Interviewer: The target is UPF0270 protein CXL00_17740, from Gammaproteobacteria: MLIPYDQLESDTLTRLIEDFVTRDGTDNGDETPLQTRVERVRQALSRGTAVIVFDADHQQCQLALKRDVPKEWLED

The starting antibody Fv, numbered sequentially along each chain, is: VH: QVELVQSGAEVKKPGESLKISCKGSGYTFTKYLIGWVRQAPGKGLEWMGEINLGLSVLEYSPSFQGQVTISADKSISTAYLQWSSLKASDTAMYYCARMDRSPTAFLYWGQGTLVTVSS VL: DIALTQPASVSGSPGQSITISCTGTSSDVGVTLIFSWYQQHPGKAPKLMIYEDSNRASGVSNRFSGSKSGNTASLTISGLQAEDEADYYCSSMSDLGSDIVFGGGTKLTVL

Predicted complex (target, then binder):
């Protein structure tokens, strides 16, 4: 289920972004400073190429790239 | 209905400062990205940068970094593009546009602000 | 860093189909490019036609279709009409942290 980022508290949103940038597979050995990687994700959320999904199985929100989310979850 | 209304045409001399505006209406201004796009006379479109106050996004094209300032005032739902010292090569049409998250593209455009910089 | 190349012009007769290509290059390995297409008539702001490679914007005729193969996007206009005579710009970005880039534009002439 998609969660609009603008419905989240600022601290919650910041945590989701930081979790994404420190998650395996998103770093790719890139030595780019954490703050710069966070800014890139904020840009992606702003453009809609990143989204926030609620994972009912784990009862938590996750930030993901739109292309990695099943299509049925993108349309409500 | 979403609408972007830009400030009027400007005729300036080299070295003068300028701040042009883009007022958004029909939506919550801080929830969407506003981009600035330049089009020199007879030329193509160039992305200059973007701002989204709700996500603290302020980004510039490398071609325009240090050349212009992008800002916004959420209390009047207005984005700005400004120069501290205009050059003749700044003569162009300047558009603001709102990027939606679906479509992930510039769906709504302002009418454009023509800036002419000449002696 | 993204660069987009379009032909400077294309032409076709009323009722024909034409295709405008847009080839993207990126200095980053493994980058997936997302393409949009804009139509611009003289003296007017650009109008979004195609987003996310192949989706038509609301209110755009089904005569316009978009596709992508690798990092080459295509805009196809079927059943050409005089009103289709305009400049067409491809635009691209990547999923994460990139500039938005426009192609140089293609002038479509309907003969």

Designer: Every structure and effect on binding here is a prediction model's presumably reasonable guess, not a measurement.

Interviewer: What do heavy Glu50Val and light Leu96Asp do in the first round?

Designer: They are predicted to impair binding severely. Heavy Glu50, in CDR-H2, starts out salt-bridged to target Arg47 and hydrogen-bonded to target Gln43, while light Leu96, in CDR-L3, rests against target Val41. The variant cannot be placed reliably, but removing a paired charge and putting a new one against a hydrophobic residue could both hurt.

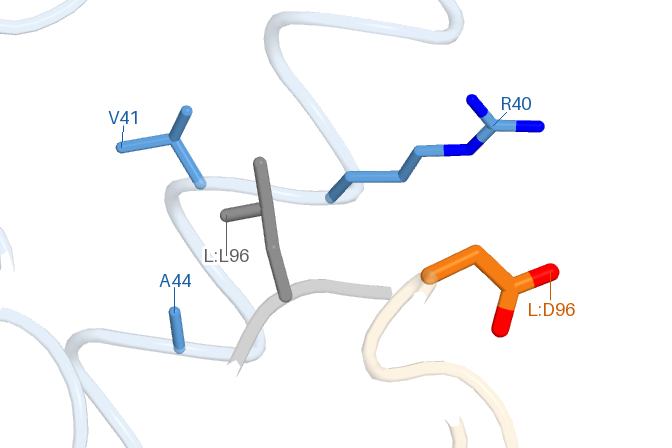
Light Leu96Asp laid onto the earlier pose, with the old side chain gray, the new one orange and target Arg40, Val41 and Ala44 blue. Only one of the repeated predictions is pictured each time, with dashes for its possible hydrogen bonds; only those that persist from model to model count as bonds in the text.

Interviewer: And heavy Glu50Leu with heavy Asn52Asp?

Designer: That ranks lower than the start. Heavy Asp52 keeps asparagine's hydrogen bond to target Ser46, but heavy Leu50 finds no lasting partner. Heavy Glu59 takes over the salt bridge to target Arg47, apparently without making up the loss.

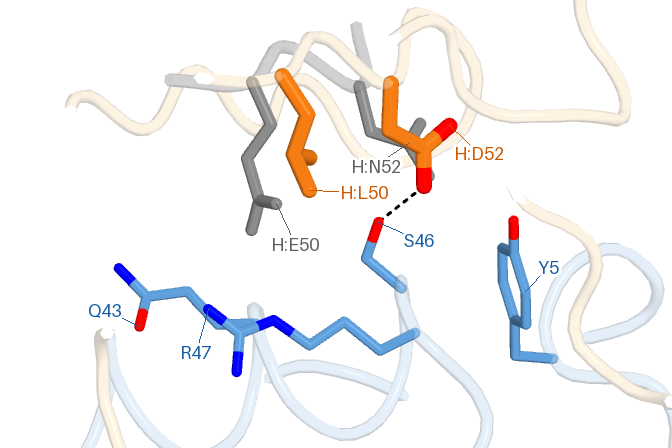
Heavy Asn52Asp and Glu50Leu with target Tyr5, Gln43, Ser46 and Arg47.

Interviewer: What about heavy Thr104Ala with light Asp95Arg?

Designer: Binding is far less likely by the model, which settles on no clear arrangement. Heavy Thr104 originally lies against target Gly48, and light Asp95 forms a salt bridge with target Arg67. Turning that attraction into repulsion is a plausible cause, though the alanine may contribute.

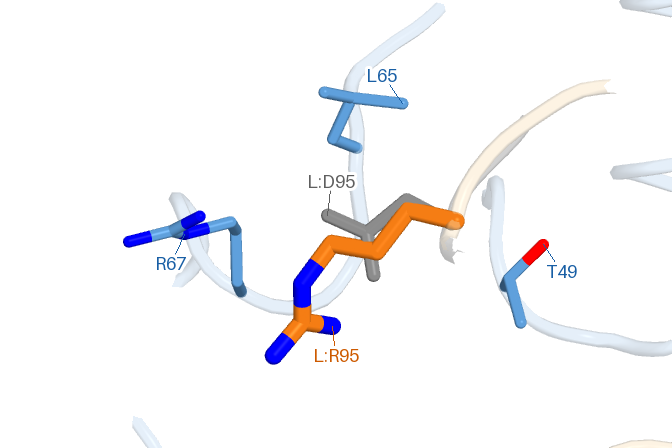
Light Asp95Arg with target Thr49, Leu65 and Arg67.

Interviewer: How do light Glu52Thr and Leu96Tyr fare?

Designer: The variant is predicted to bind more weakly. Threonine lacks the charge that pairs light Glu52, in CDR-L2, with target Lys66, and tyrosine may be too bulky beside target Val41. With the pose uncertain, both reasons are inferences.

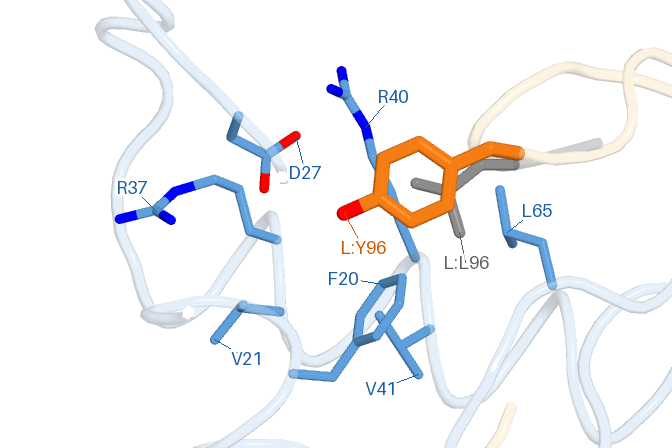
Light Leu96Tyr with target residues including Phe20, Arg40, Val41 and Leu65.

Interviewer: And heavy Asp100Pro with Arg101Lys, in CDR-H3?

Designer: They rank far lower. Heavy Asp100 only grazes target Arg47, whereas heavy Arg101 hydrogen-bonds to target Tyr5 and lies against target Arg47 and Gly48. Proline might distort the loop, or lysine fit poorly, but no dependable structure emerges to distinguish these.

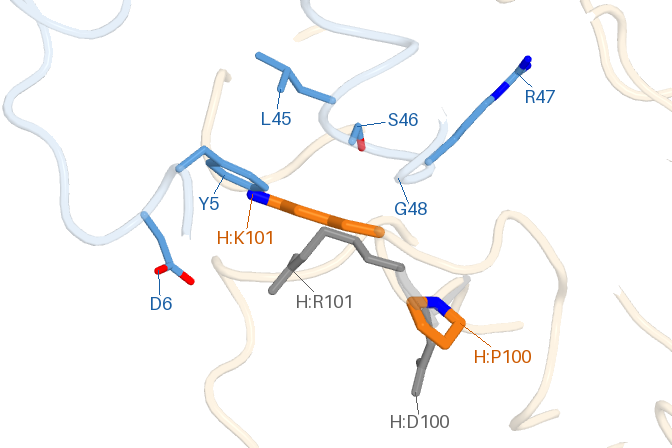
Heavy Arg101Lys and Asp100Pro laid onto the earlier pose, near target Tyr5, Asp6, Arg47 and Gly48.

Interviewer: What happens with heavy Glu50Ala and Leu55Val?

Designer: They are predicted to impair binding. Alanine cannot form the salt bridge to target Arg47, and the shorter valine may fall short of target Tyr5, Leu45 and Ser46, which leucine covers. The new contacts remain uncertain.

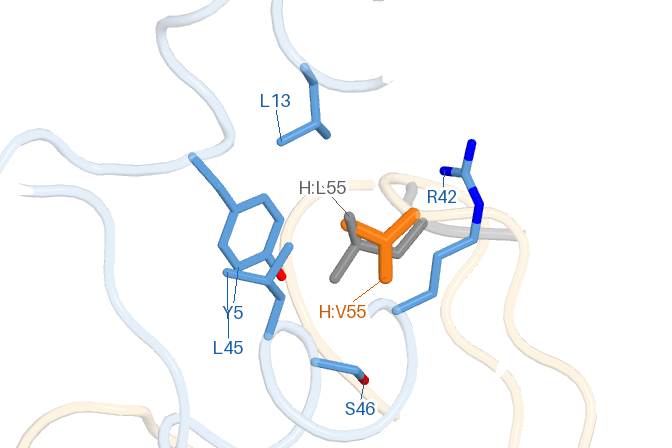
Heavy Leu55Val near target Tyr5, Leu45 and Ser46.

Interviewer: And light Asp99Ser alone?

Designer: It is predicted to improve binding, giving the best design so far. Either side chain only brushes target Arg47, but new backbone hydrogen bonds join light Gly97 to that arginine and light Ser98 to target Gln43. Light Met93 loses its contact with the arginine. Removing the aspartate may let CDR-L3 settle more favorably.

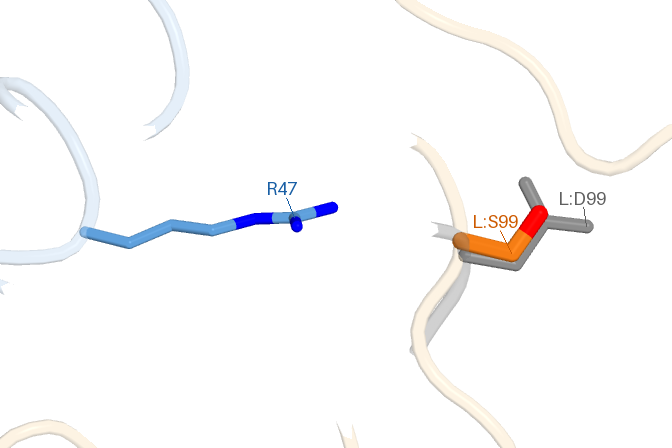
Light Asp99Ser with target Arg47.

Interviewer: On that background, what do heavy Leu55His and light Gly97Pro do?

Designer: Predicted binding is much weaker, with no trustworthy pose. Histidine brings polarity to the patch around target Tyr5 and Leu45, while proline restricts a backbone that hydrogen-bonds to target Arg47. Either could be responsible.

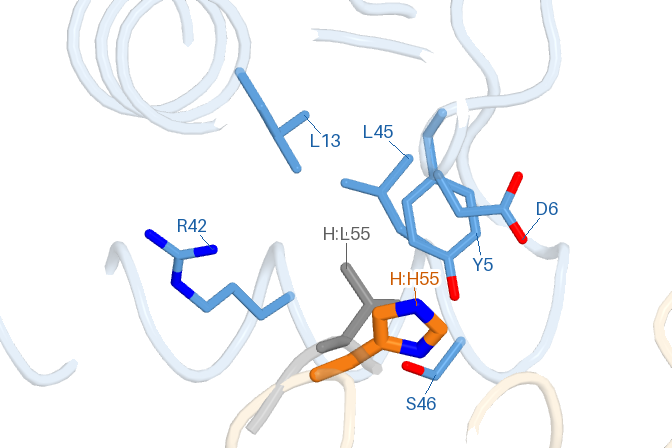
Heavy Leu55His near target Tyr5, Leu45 and Ser46.

Interviewer: How about heavy Lys31Arg with light Ser98His?

Designer: The ranking is about level, so neither is kept. In CDR-H1, arginine preserves lysine's salt bridge to target Asp6. Light position 98 holds target Gln43 and Arg47 through backbone hydrogen bonds, which probably explains its tolerance of histidine.

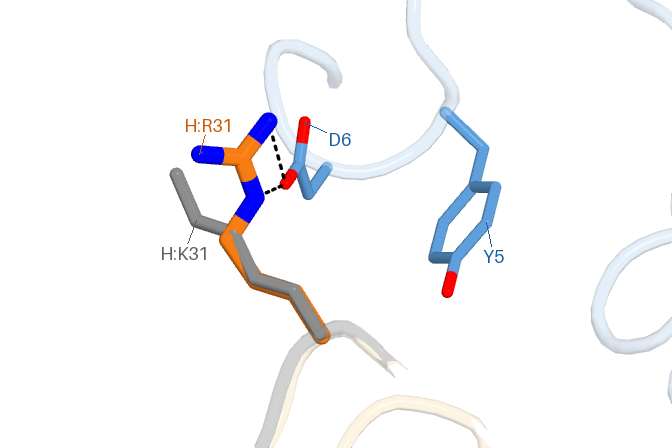
Heavy Lys31Arg with target Tyr5 and Asp6.

Interviewer: And heavy Thr104Ser with light Thr32Ile?

Designer: This design is predicted to bind more tightly, and both changes carry forward. Serine trades threonine's contact with target Gly48 for hydrogen bonds to target Lys66 and the backbone of target Arg47. In CDR-L1, isoleucine nestles against target Arg67, which threonine by now hardly reaches. Heavy Arg101 also gains a salt bridge to target Asp6 and a backbone hydrogen bond to target Lys66. Neither change can take sole credit.

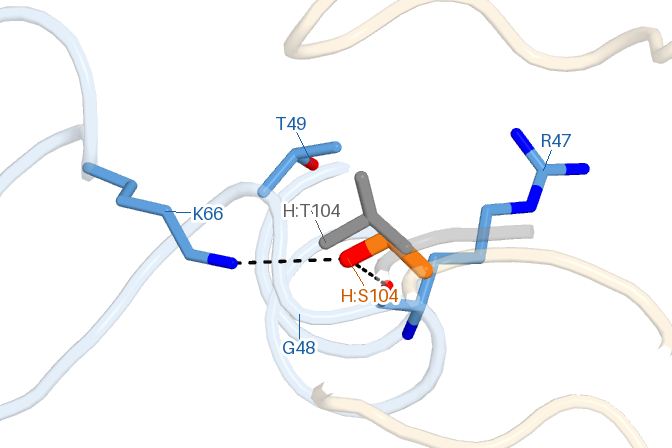
Heavy Thr104Ser with target Arg47, Gly48, Thr49 and Lys66.

Interviewer: What comes of heavy Asn52Thr and Val57Lys?

Designer: They rank below the best design so far. Lysine adds a salt bridge to target Glu39, and threonine keeps the hydrogen bond to target Ser46 but drops the one to target Tyr5. Heavy Lys31 and Leu55 also lose contacts, suggesting a poorer overall fit.

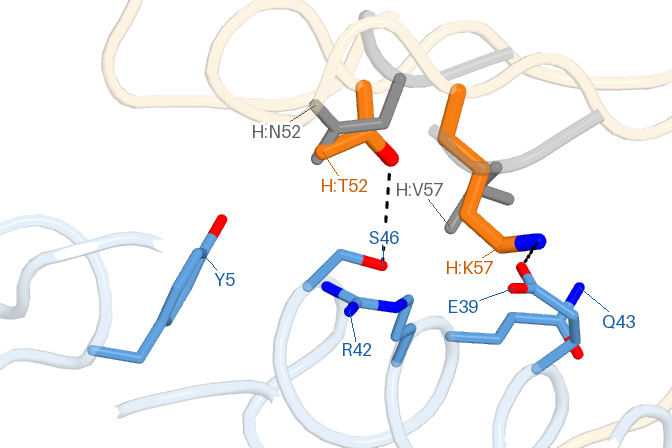
Heavy Val57Lys and Asn52Thr with target Tyr5, Glu39, Arg42, Gln43 and Ser46.

Interviewer: And heavy Glu59Arg alone?

Designer: By the model, it is less likely to bind. Arginine keeps glutamate's contact with target Gln43 and adds a hydrogen bond, but sits close to target Arg40. Repulsion between the positive charges probably outweighs the gain.

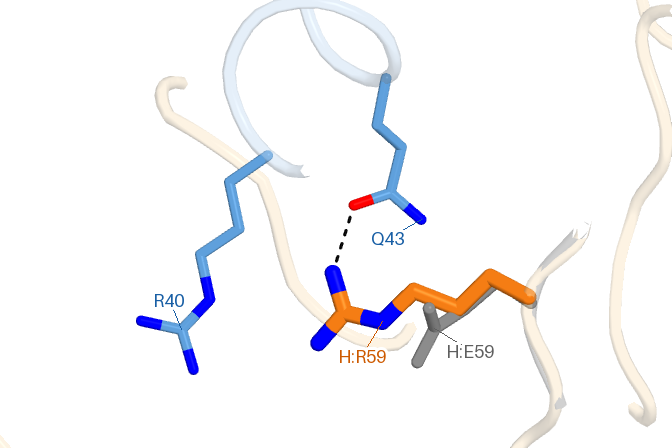
Heavy Glu59Arg with target Arg40 and Gln43.

Interviewer: How does the round with heavy Asn52His and Arg101Pro go?

Designer: The pair ranks higher and is kept. Histidine lies against target Tyr5 and Ser46 without asparagine's hydrogen bonds. Proline retains the backbone hydrogen bond to target Lys66 but gives up arginine's contacts with target Tyr5, Asp6 and Gly48. The contacts don't explain the gain; perhaps proline stiffens CDR-H3 in a useful shape.

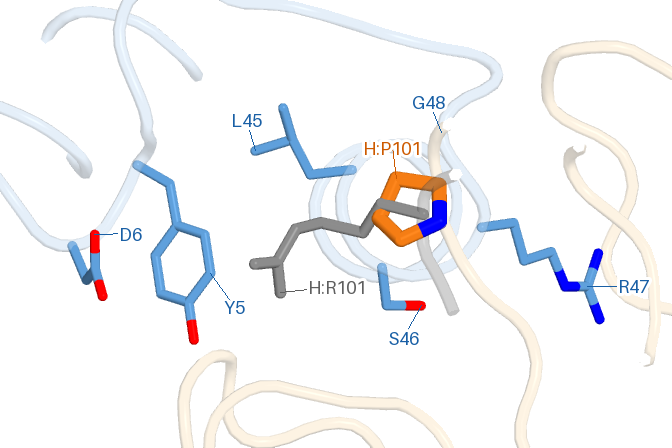
Heavy Arg101Pro near target Tyr5, Asp6, Arg47 and Gly48.

Interviewer: What about heavy Met99Asp and Ser104Pro?

Designer: They are predicted to impair binding greatly. Methionine lies against target Arg47, whereas aspartate scarcely reaches it despite the complementary charge. Proline loses serine's hydrogen bonds, and those from the backbones of heavy Pro101 and light Gly97 vanish too. The hold around target Arg47 and Lys66 seems to loosen.

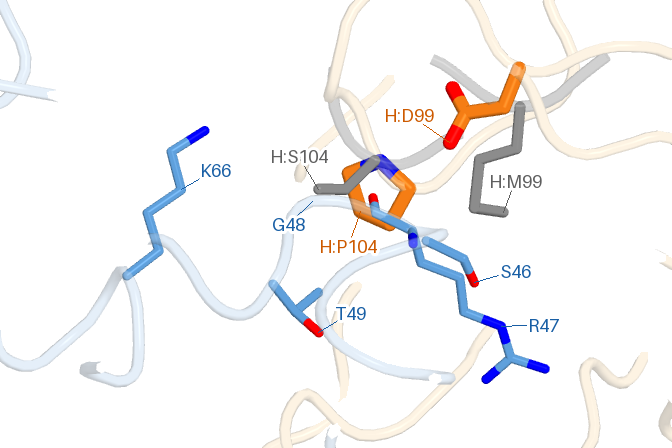
Heavy Ser104Pro and Met99Asp near target Ser46, Arg47 and Lys66.

Interviewer: And light Ser99Arg?

Designer: Predicted binding is essentially unchanged, so serine stays. Arginine likewise only skims target Arg47, though heavy His52 loses contact with target Tyr5. This suggests the earlier gain here owes more to removing aspartate than to serine itself.

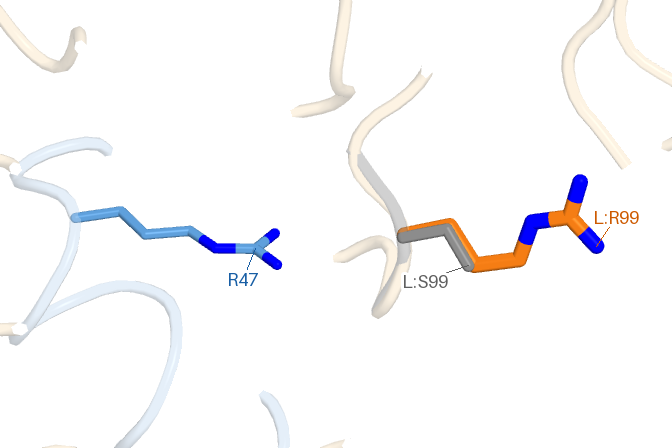
Light Ser99Arg with target Arg47.

Interviewer: What do heavy Asp100Glu and light Leu96Ala do?

Designer: They rank much lower. Heavy position 100 stays at the fringe of target Arg47, but alanine loses leucine's contacts with target Val41 and Leu65, and light Gly97 loses its hydrogen bond. Lost hydrophobic packing is a likely cause, although the glutamate may also matter.

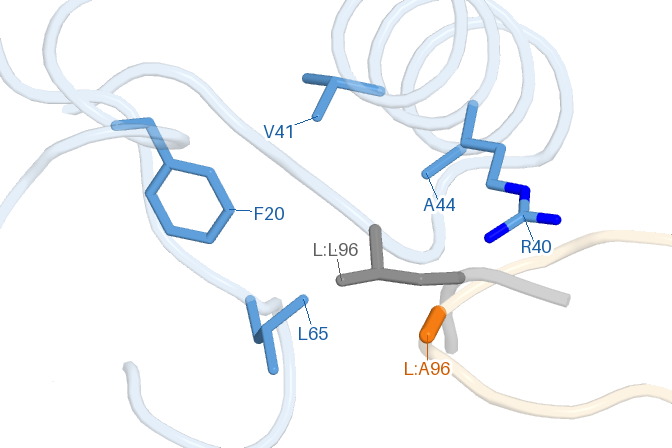
Light Leu96Ala near target Arg40, Val41 and Leu65.

Interviewer: Which design is best overall?

Designer: The one with heavy Asn52His, Arg101Pro and Thr104Ser plus light Thr32Ile and Asp99Ser. It ranks far above the start, with a confidently predicted interface: VH: QVELVQSGAEVKKPGESLKISCKGSGYTFTKYLIGWVRQAPGKGLEWMGEIHLGLSVLEYSPSFQGQVTISADKSISTAYLQWSSLKASDTAMYYCARMDPSPSAFLYWGQGTLVTVSS VL: DIALTQPASVSGSPGQSITISCTGTSSDVGVILIFSWYQQHPGKAPKLMIYEDSNRASGVSNRFSGSKSGNTASLTISGLQAEDEADYYCSSMSDLGSSIVFGGGTKLTVL

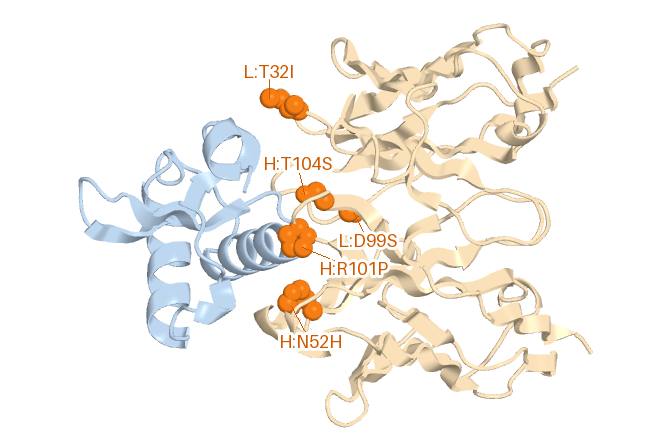
The final complex, with the target pale blue, the binder pale orange and side chains that differ from the start as orange spheres.

Interviewer: What does this target want from a binder?

Designer: The predictions favor surrounding target Arg47 with an acid at heavy 50, hydrophobic side chains at heavy 99 and light 93 and 100, a small hydrogen-bonding one at heavy 104, and the backbone of light 97 and 98. They favor acids at light 52 and 95 for target Lys66 and Arg67, and lysine or arginine at heavy 31 for target Asp6. Leucines at heavy 55 and light 96 cover the hydrophobic patches, with light Ile32, heavy His52 and heavy Pro101 completing the fit.

They disfavor removing those acids, replacing those leucines, aspartate at light 99 and arginine at heavy 59. Proline appears to depend on its site, since variants carrying it at heavy 100, heavy 104 or light 97 rank far lower. Most changes come in pairs, so the preferences at light 99 and heavy 59 are the most directly supported.